The target is a bacterial DUF3892 domain-containing protein.

Target sequence: MKATKIKMKPGCGTSNNLLEIDSIYLTGCTEDGFYKKSSVHDYVKANPKSIQVNISPYPYLIDAISTNGEKYVKSSSNNTTNDNLLNLPRE

Starting antibody Fv, with heavy (H:) and light (L:) chains each numbered sequentially: VH: QVQLVQSGAEVKKPGASVKVSCKASGYTFTDHRINWMRQAPGQGLEWMGWIKVRYGSAKYADKFQGRVTFTLDTSISTAYMELSRLRSDDTAVYYCARSENEDYSLPYWGQGTLVTVSS VL: DVVMTQSPLSLPVTLGQPASISCRSSQSVMSIEGLQLLHWYLQKPGQSPQLLIYKASSRASGVPDRFSGSGSGTDFTLKISRVEAEDVGVYYCMQARFLPLTFGQGTKLEIK

Here is the predicted structure of the unmutated complex.
């Protein structure tokens, strides 16, 4: 599967913070669409290397948990504002 | 009670087309997908594709892309499958089925339509 | 395409005895929301397929409780605790996680 778009939390449309992502658009399954980041987190945790960000070099999504216990995903082992996930088209 | 009633058996020559109808009743026709499967004599089930009735948008299995078309007449709650350039290996029973939206399971099937392709 | 492999393909069973059918997928059939998108159908002789088990383990309406399903990911099992004469037919598993939807080859259950 590929992640092709992101939807940011209300009021966060220009944010470069991974925790401000609300939903991720996934393609390559029976029902393409937006999925909540917590569902994508749980899926990737159970299925490593199952989803790539649709921006070269097409990194895999990785499950992560914030210091406050918020489930999210990233495409780099480091929490960076340059994560390819944040560079996807936004709705 | 959900019911899907298909058109009757057909005999076709190679190179012809066939159009099978599937009339739905007992539910809101636009709320579900209609799937099409076929089963050659003594063989297993093969998914041909589906149509999202609300949007009229079809998805076809690659094997059938370019030969199969799904259409609708929502005024009579009827779905159609048309298969063109028929070959002898298209001889099969063709089924329509309504999928559930959550899990895409197929609890409701038509009775099947035998299409025989022979010279 | 996701390949669904059933075992056995032929299953002769004595009336009143248990039966078990395996289904394996070439990829995990778990959805993003964690649903096992694996369904079981019975096709009785001369009939359309009928849904038996959906989401790996849920019985469809009107299906006797002697039918049960289990499994997750790539490995699934259909069990019949006590086979009856009306259970004769071909059993199919189907995955709905990826398009095209794909069926197993079928398991023909016969009474000995």
């Amino acid at each position: 599967m590929k992640a092709t778009k992101i939807k940011m939390k209300p009021g966060c449309g220009t944010s470069n913070n991974l925790l401000e992502i609300d939903s991720i658009y996934l393609t390559g399954c029976t029902e393409d669409g937006f999925y909540k980041k917590s569902s994508v987190h749980d899926y990737v945790k159970a299925n490593p290397k199952s989803i790539q960000v649709n921006i070269s070099p097409y990194p895999y999504l990785i499950d992560a948990i914030s210091t406050n216990g918020e489930k999210y995903v990233k495409s780099s082992s480091n929490n960076t504002t340059n994560d390819n996930l944040l560079n996807l088209p936004r709705e | 009670q959900v019911q899907l009633v298909q058109s009757g058996a057909e005999v076709k020559k190679p190179g012809a087309s066939v159009k099978v109808s599937c009339k739905a009743s007992g539910y809101t026709f636009t709320d579900h997908r209609i799937n099409w499967m076929r089963q050659a004599p003594g063989q297993g089930l093969e998914w041909m594709g589906w149509i999202k009735v609300r949007y009229g948008s079809a998805k076809y299995a690659d094997k059938f892309q370019g030969r199969v078309t799904f259409t609708l007449d929502t005024s009579i709650s009827t779905a159609y499958m048309e298969l063109s350039r028929l070959r002898s290996d298209d001889t099969a029973v063709y089924y329509c089925a309504r999928s559930e939206n959550e899990d895409y399971s197929l609890p409701y099937w038509g009775q099947g339509t035998l299409v025989t392709v022979s010279s | 395409d996701v390949v669904m492999t059933q075992s056995p393909l032929s299953l002769p069973v004595t009336l009143g005895q248990p039966a078990s059918i395996s289904c394996r997928s070439s990829q995990s059939v778990m959805s993003i929301e964690g649903l096992q998108l694996l369904h079981w159908y019975l096709q009785k002789p001369g009939q359309s397929p009928q849904l038996l088990i959906y989401k790996a383990s849920s019985r469809a309406s009107g299906v006797p409780d002697r039918f049960s399903g289990s499994g997750s990911g790539t490995d699934f099992t259909l069990k019949i605790s006590r086979v009856e004469a009306e259970d004769v037919g071909v059993y199919y598993c189907m995955q709905a996680r990826f398009l095209p939807l794909t069926f197993g080859q079928g398991t023909k259950l016969e009474i000995k």

All structures and binding effects described here are predicted by computation, and none has been measured in the laboratory.

The first design carries L:I32P and ranks far lower than the start. In CDR-L1, L:Ile32 rests against a largely hydrophobic patch of target Met1, Leu26, Tyr35, Ser39 and Tyr43. With proline, no reliable binding pose emerges. The smaller, more rigid residue may fit poorly in the loop's present surroundings.

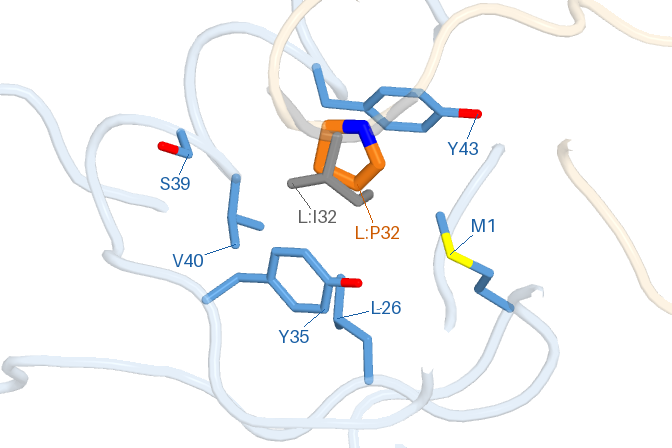
L:I32P by target Met1, Leu26, Tyr35 and Tyr43, with the old side chain gray, the new one orange and target residues blue. Only one of the repeated predictions is pictured each time, with dashes for its possible hydrogen bonds; the text goes by what most predictions agree on, which may be fewer bonds.

Combining L:S28A with L:I32L makes predicted affinity fall sharply. L:Ser28 only grazes target Asn47, whereas L:Ile32 covers the hydrophobic patch. Leucine keeps the nonpolar character but branches differently, so shape may matter, although the complex is too uncertain to inspect and neither mutation is tested alone.

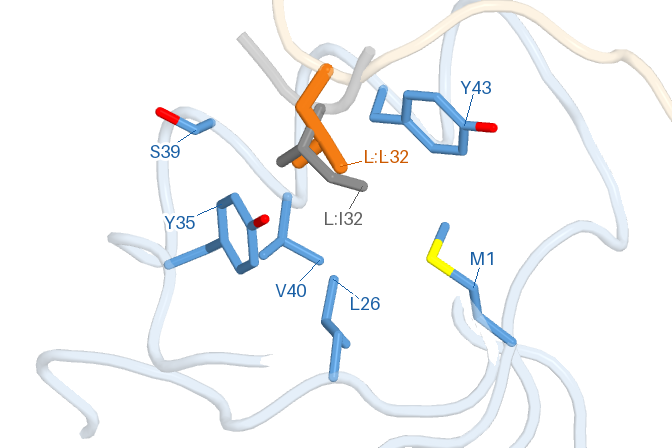
L:I32L by target Met1, Leu26, Tyr35 and Tyr43.

The design with H:Y104F and L:L101F is expected to be a stronger binder and becomes the running best. H:Tyr104 lies against target Thr30 and hydrogen-bonds to target Glu31; phenylalanine gives up that bond but packs against both residues. L:Phe101 also settles onto Thr30, which leucine hardly reached. Closer enclosure of this threonine is a plausible cause, but the gain belongs to the pair.

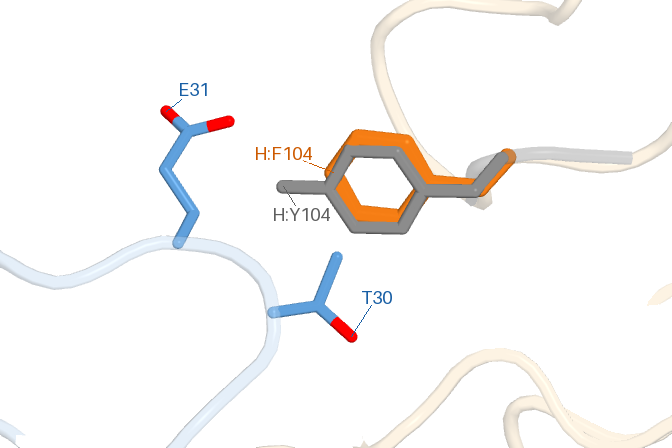
H:Y104F beside target Thr30 and Glu31.

On this new background, L:I32P is predicted to be very harmful. It removes an isoleucine that now touches target Val40 as well as the rest of the patch, and the antibody again cannot be placed with confidence. The changes around target Thr30 apparently do not compensate.

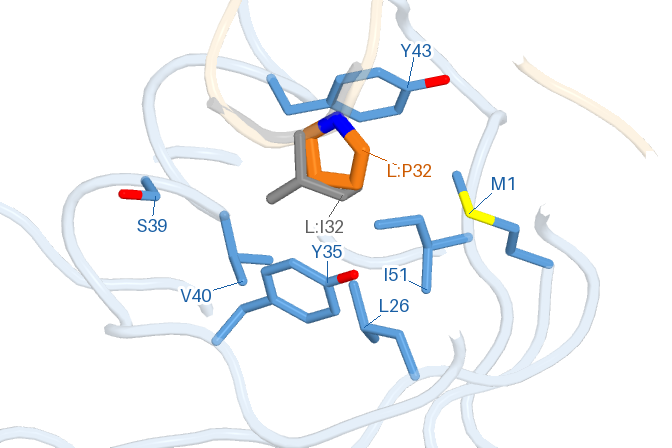
L:I32P laid onto the earlier design's pose, near target Leu26, Tyr35, Val40 and Tyr43.

With L:L99F, predicted affinity falls. Both leucine and phenylalanine contact target Thr30, but the neighboring L:Phe98 loses its packing against target Cys29. The larger ring may displace part of CDR-L3 without gaining a new partner.

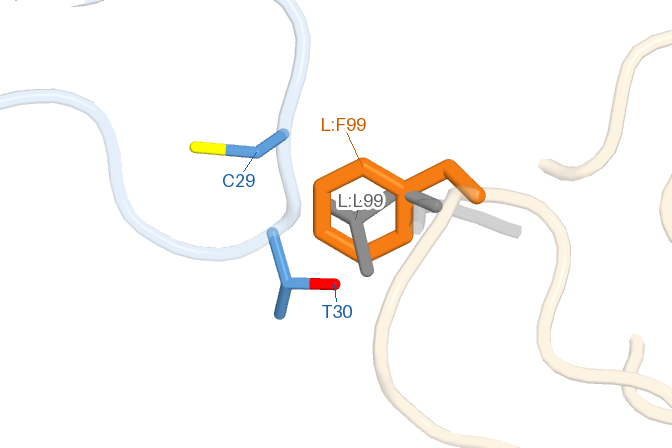
L:L99F beside target Cys29 and Thr30.

L:S31L ranks far lower than the running best. L:Ser31 makes only glancing contact with target Tyr43, and the leucine variant has no dependable pose. So small a contact does not explain the loss, though a bulkier residue might disturb the loop next to L:Ile32.

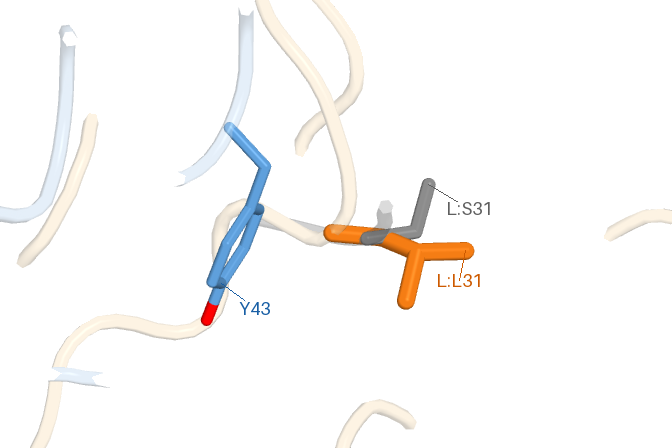
L:S31L laid onto the earlier design's pose, near target Tyr43.

When L:I32P is paired with L:R97Q, predicted affinity rises, and both mutations are carried forward. L:Pro32 keeps contact with target Met1, Leu26 and Tyr35 but not Ser39, Val40 or Tyr43. L:Gln97 retains the backbone hydrogen bonds to target Thr30 while losing arginine's packing against Met1 and hydrogen bond to Tyr43. L:Phe98 also leaves target Cys29.

These losses do not account for the improvement. However, L:R97Q is the only difference from the preceding proline design, so it is what makes proline acceptable here. The original residues both touch target Met1 and Tyr43, which suggests that the two loops adjust together over a shared surface.

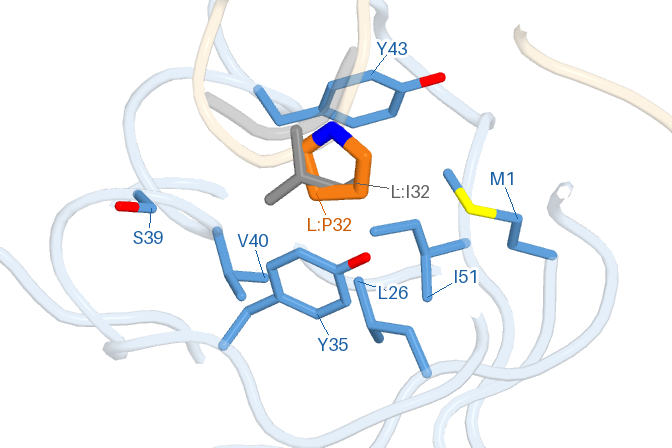
L:I32P by target Met1, Leu26, Tyr35, Ser39, Val40 and Tyr43.

H:F104Q with L:P32Y is expected to give a much weaker binder. Glutamine removes the ring lying against target Thr30 and Glu31, while tyrosine puts a large ring where proline meets target Met1, Leu26 and Tyr35. No convincing complex results, and either lost packing or crowding could be responsible.

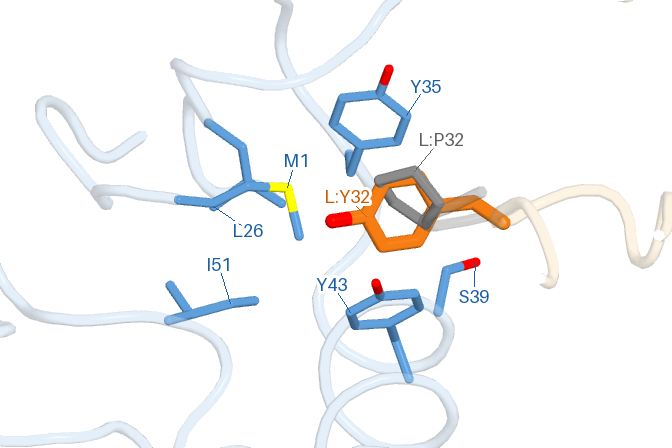
L:P32Y by target Met1, Leu26, Tyr35 and Tyr43.

Predicted affinity falls steeply with H:W50S and L:Q97H. H:Trp50 presses against target Thr30, whereas serine makes no stable contact. L:His97 keeps the backbone bonds to Thr30 and, like the original arginine, reaches target Met1 and Tyr43. Meanwhile, L:Pro32 trades Met1 for Tyr43, and H:Phe104 loses target Glu31. Removing the tryptophan probably opens one side of the enclosure around Thr30, although histidine may also suit L:Pro32 poorly, as arginine does.

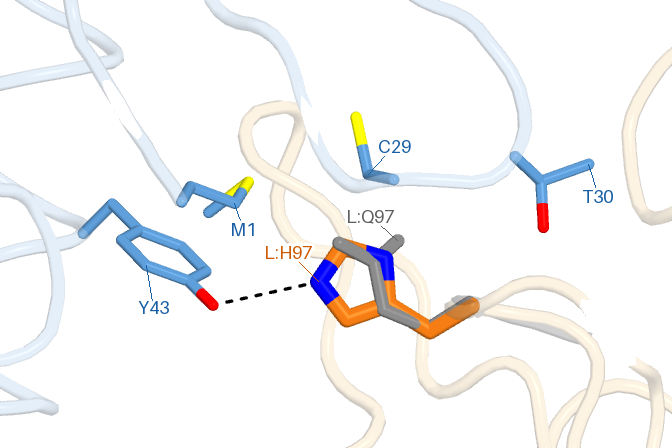
L:Q97H among target Met1, Cys29, Thr30 and Tyr43.

The combination of L:S31V and L:A96Y ranks far lower. L:Ser31 sits at the edge of target Tyr43, and L:Ala96 hydrogen-bonds through its backbone to target Thr30. The variant's placement is uncertain. A tyrosine might distort that backbone, but the valine cannot be excluded as a cause.

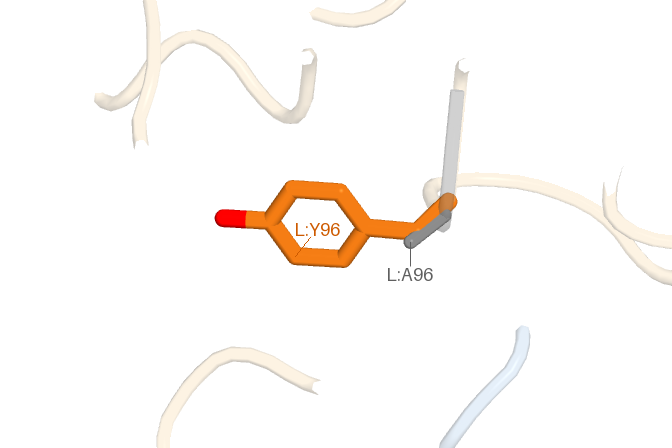
L:A96Y laid onto the earlier design's pose, with no target residue close enough to draw.

L:P32N together with L:E33I is predicted to be strongly harmful. Both replaced residues contact target Tyr35, and proline also meets target Met1 and Leu26. A polar amide may be a poor match for this hydrophobic surface, but there is no trustworthy pose, and this design alone cannot separate the two effects.

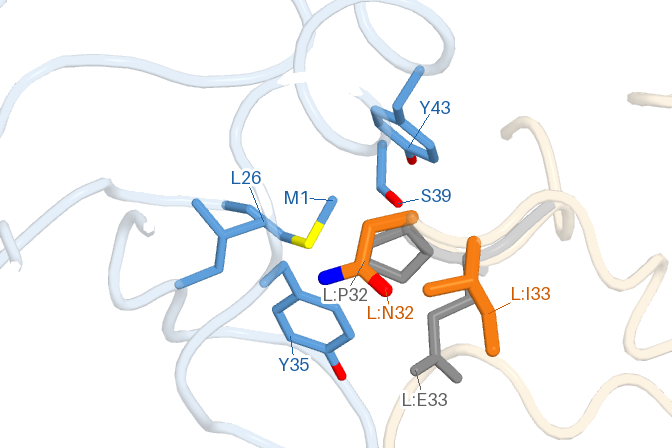
L:P32N and L:E33I laid onto the earlier design's pose, near target Met1, Leu26 and Tyr35.

A design carrying H:N101S and L:F98L is expected to bind much more weakly. H:Asn101 has no lasting contact with the target, and L:Phe98 bonds to target Thr30 through its backbone. Leucine could in principle keep that bond, yet no clear binding mode is found. Either original side chain may support its loop's shape, a question the contacts leave open.

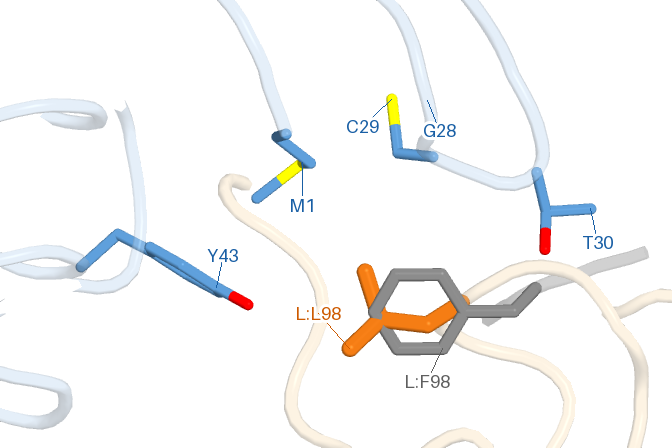
L:F98L near target Gly28, Cys29 and Thr30.

H:P107A is predicted to be harmless but brings no clear gain, so it is not kept. Neither proline nor alanine at this CDR-H3 position engages the target consistently, which fits the neutral result.

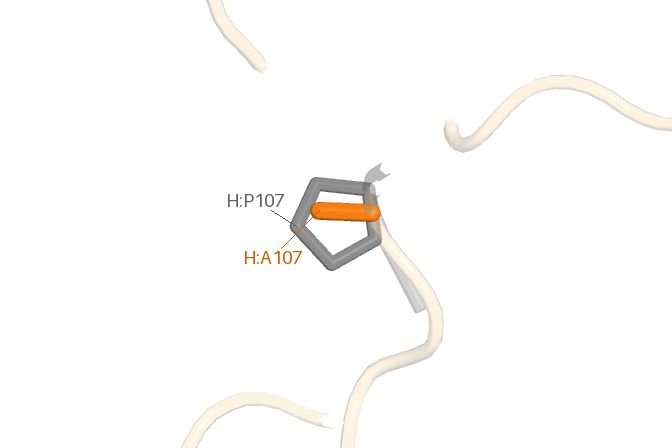
H:P107A, with no target residue close enough to draw.

H:R54K leaves predicted affinity about the same, and the running best stands. This CDR-H2 mutation preserves the positive charge, and neither side chain holds a steady contact with the target.

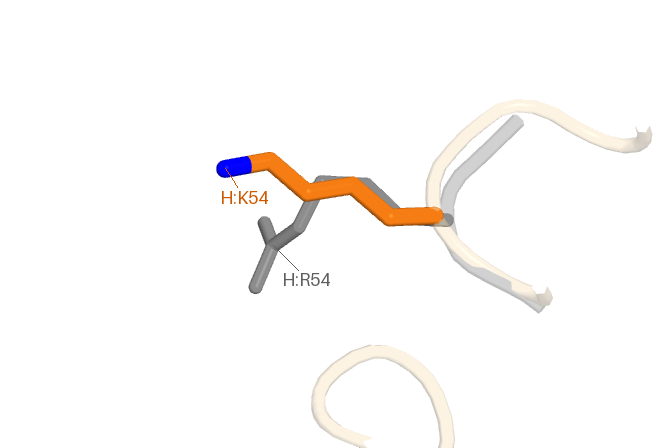
H:R54K, with no target residue near enough to show.

With L:A96Q and L:Q97L, the design ranks far lower. Both positions make backbone hydrogen bonds to target Thr30 in the running best, while the variant cannot be positioned reliably. Side chains influence how a backbone lies, so added bulk at L:96 or lost polarity at L:97 may misalign these bonds.

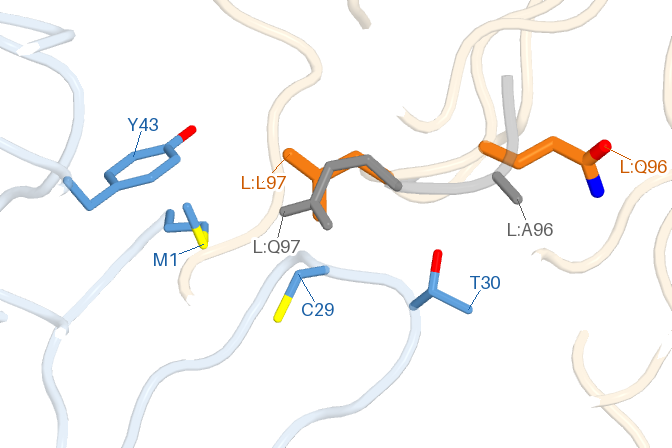
L:A96Q and L:Q97L near target Met1, Cys29, Thr30 and Tyr43.

Introducing H:F104R and L:F98R causes a large fall in predicted affinity. H:Phe104 packs against target Thr30 and Glu31, and the L:Phe98 backbone bonds to Thr30. Although arginine could in principle pair with Glu31, no credible complex appears. Two flexible, charged side chains seem to be poor substitutes for this pair of aromatic rings.

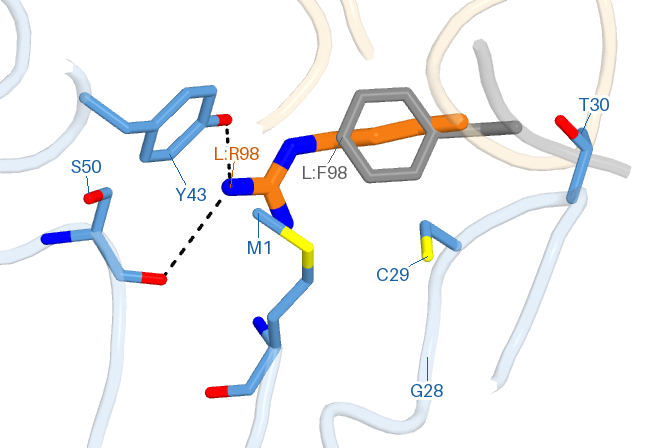
L:F98R near target Gly28, Cys29, Thr30 and Tyr43.

L:E33I alone is predicted to be helpful and joins the running best. Isoleucine lies against target Tyr35 as glutamate did, and L:Met30 gains contact with target Ala46. A nonpolar side chain probably suits the tyrosine ring better than a carboxylate does. This result also points to L:P32N as the damaging mutation in the earlier pair.

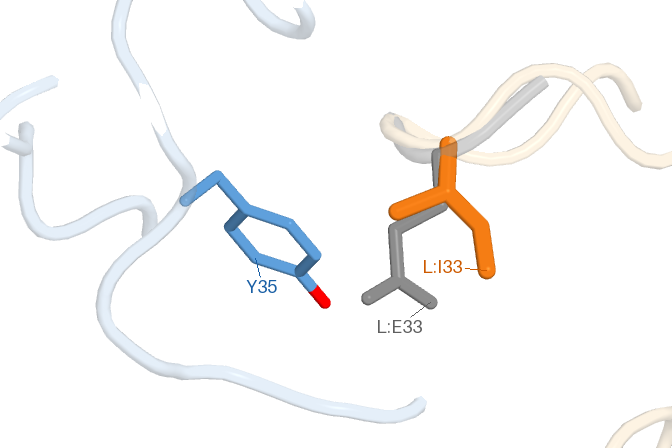
L:E33I beside target Tyr35.

H:F104Y with L:P32V ranks about level with the running best and is not adopted. H:Tyr104 keeps target Thr30 and exchanges packing against target Glu31 for a hydrogen bond. L:Val32 adds target Ser39, Val40 and Tyr43 to proline's contacts, while L:Met30 loses target Ala46. The broader contact at L:32 brings no net predicted benefit in this pair, whose mutations may each be neutral or may offset one another.

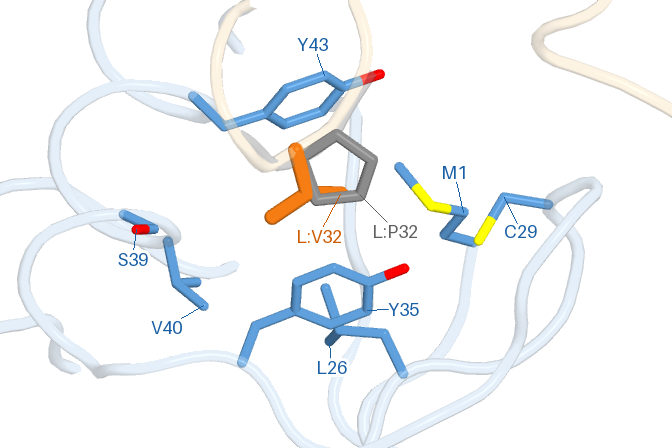
L:P32V by target Met1, Leu26, Tyr35, Ser39, Val40 and Tyr43.

The best design overall carries H:Y104F, L:I32P, L:E33I, L:R97Q and L:L101F. It ranks far higher than the start, and its interface is predicted with confidence.

Final sequence: VH: QVQLVQSGAEVKKPGASVKVSCKASGYTFTDHRINWMRQAPGQGLEWMGWIKVRYGSAKYADKFQGRVTFTLDTSISTAYMELSRLRSDDTAVYYCARSENEDFSLPYWGQGTLVTVSS VL: DVVMTQSPLSLPVTLGQPASISCRSSQSVMSPIGLQLLHWYLQKPGQSPQLLIYKASSRASGVPDRFSGSGSGTDFTLKISRVEAEDVGVYYCMQAQFLPFTFGQGTKLEIK

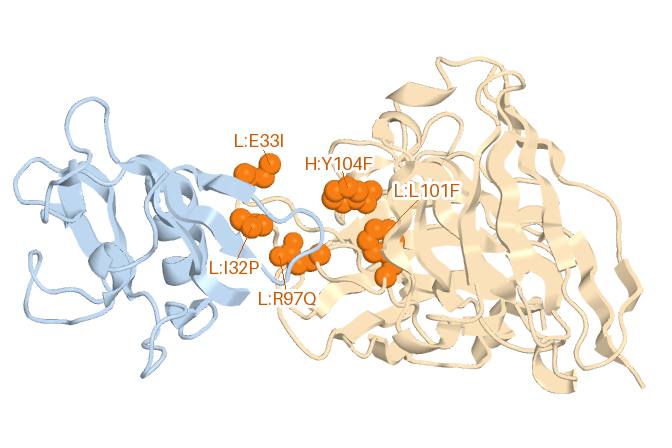
The final complex, with the target pale blue, the binder pale orange and side chains that differ from the start as orange spheres.

The predictions favor a binder that surrounds target Thr30. The backbone of L:Ala96, L:Gln97 and L:Phe98 supplies hydrogen bonds, while H:Trp50, H:Phe104, L:Leu99 and L:Phe101 supply packing. Aromatic residues are favored at H:50, H:104, L:98 and L:101, and a small one at L:96, although that evidence comes from paired mutations. At L:99, leucine is preferred to phenylalanine.

At the target's Met1, Leu26 and Tyr35 patch, the predictions favor a compact nonpolar residue at L:32 and isoleucine over glutamate at L:33. Proline at L:32 is favored only alongside L:Gln97, and valine is comparable when H:Tyr104 accompanies it. At the rim, L:Met30 rests against target Tyr43 and Ala46, and L:Ser28 hydrogen-bonds to target Asn47.

The predictions argue against larger hydrophobic residues in place of L:Ser31, polar or bulky residues at L:32, and combinations that enlarge L:Ala96 or strip aromatic rings from around target Thr30. The mutations tried at H:54 and H:107, which lack steady target contacts, make little predicted difference.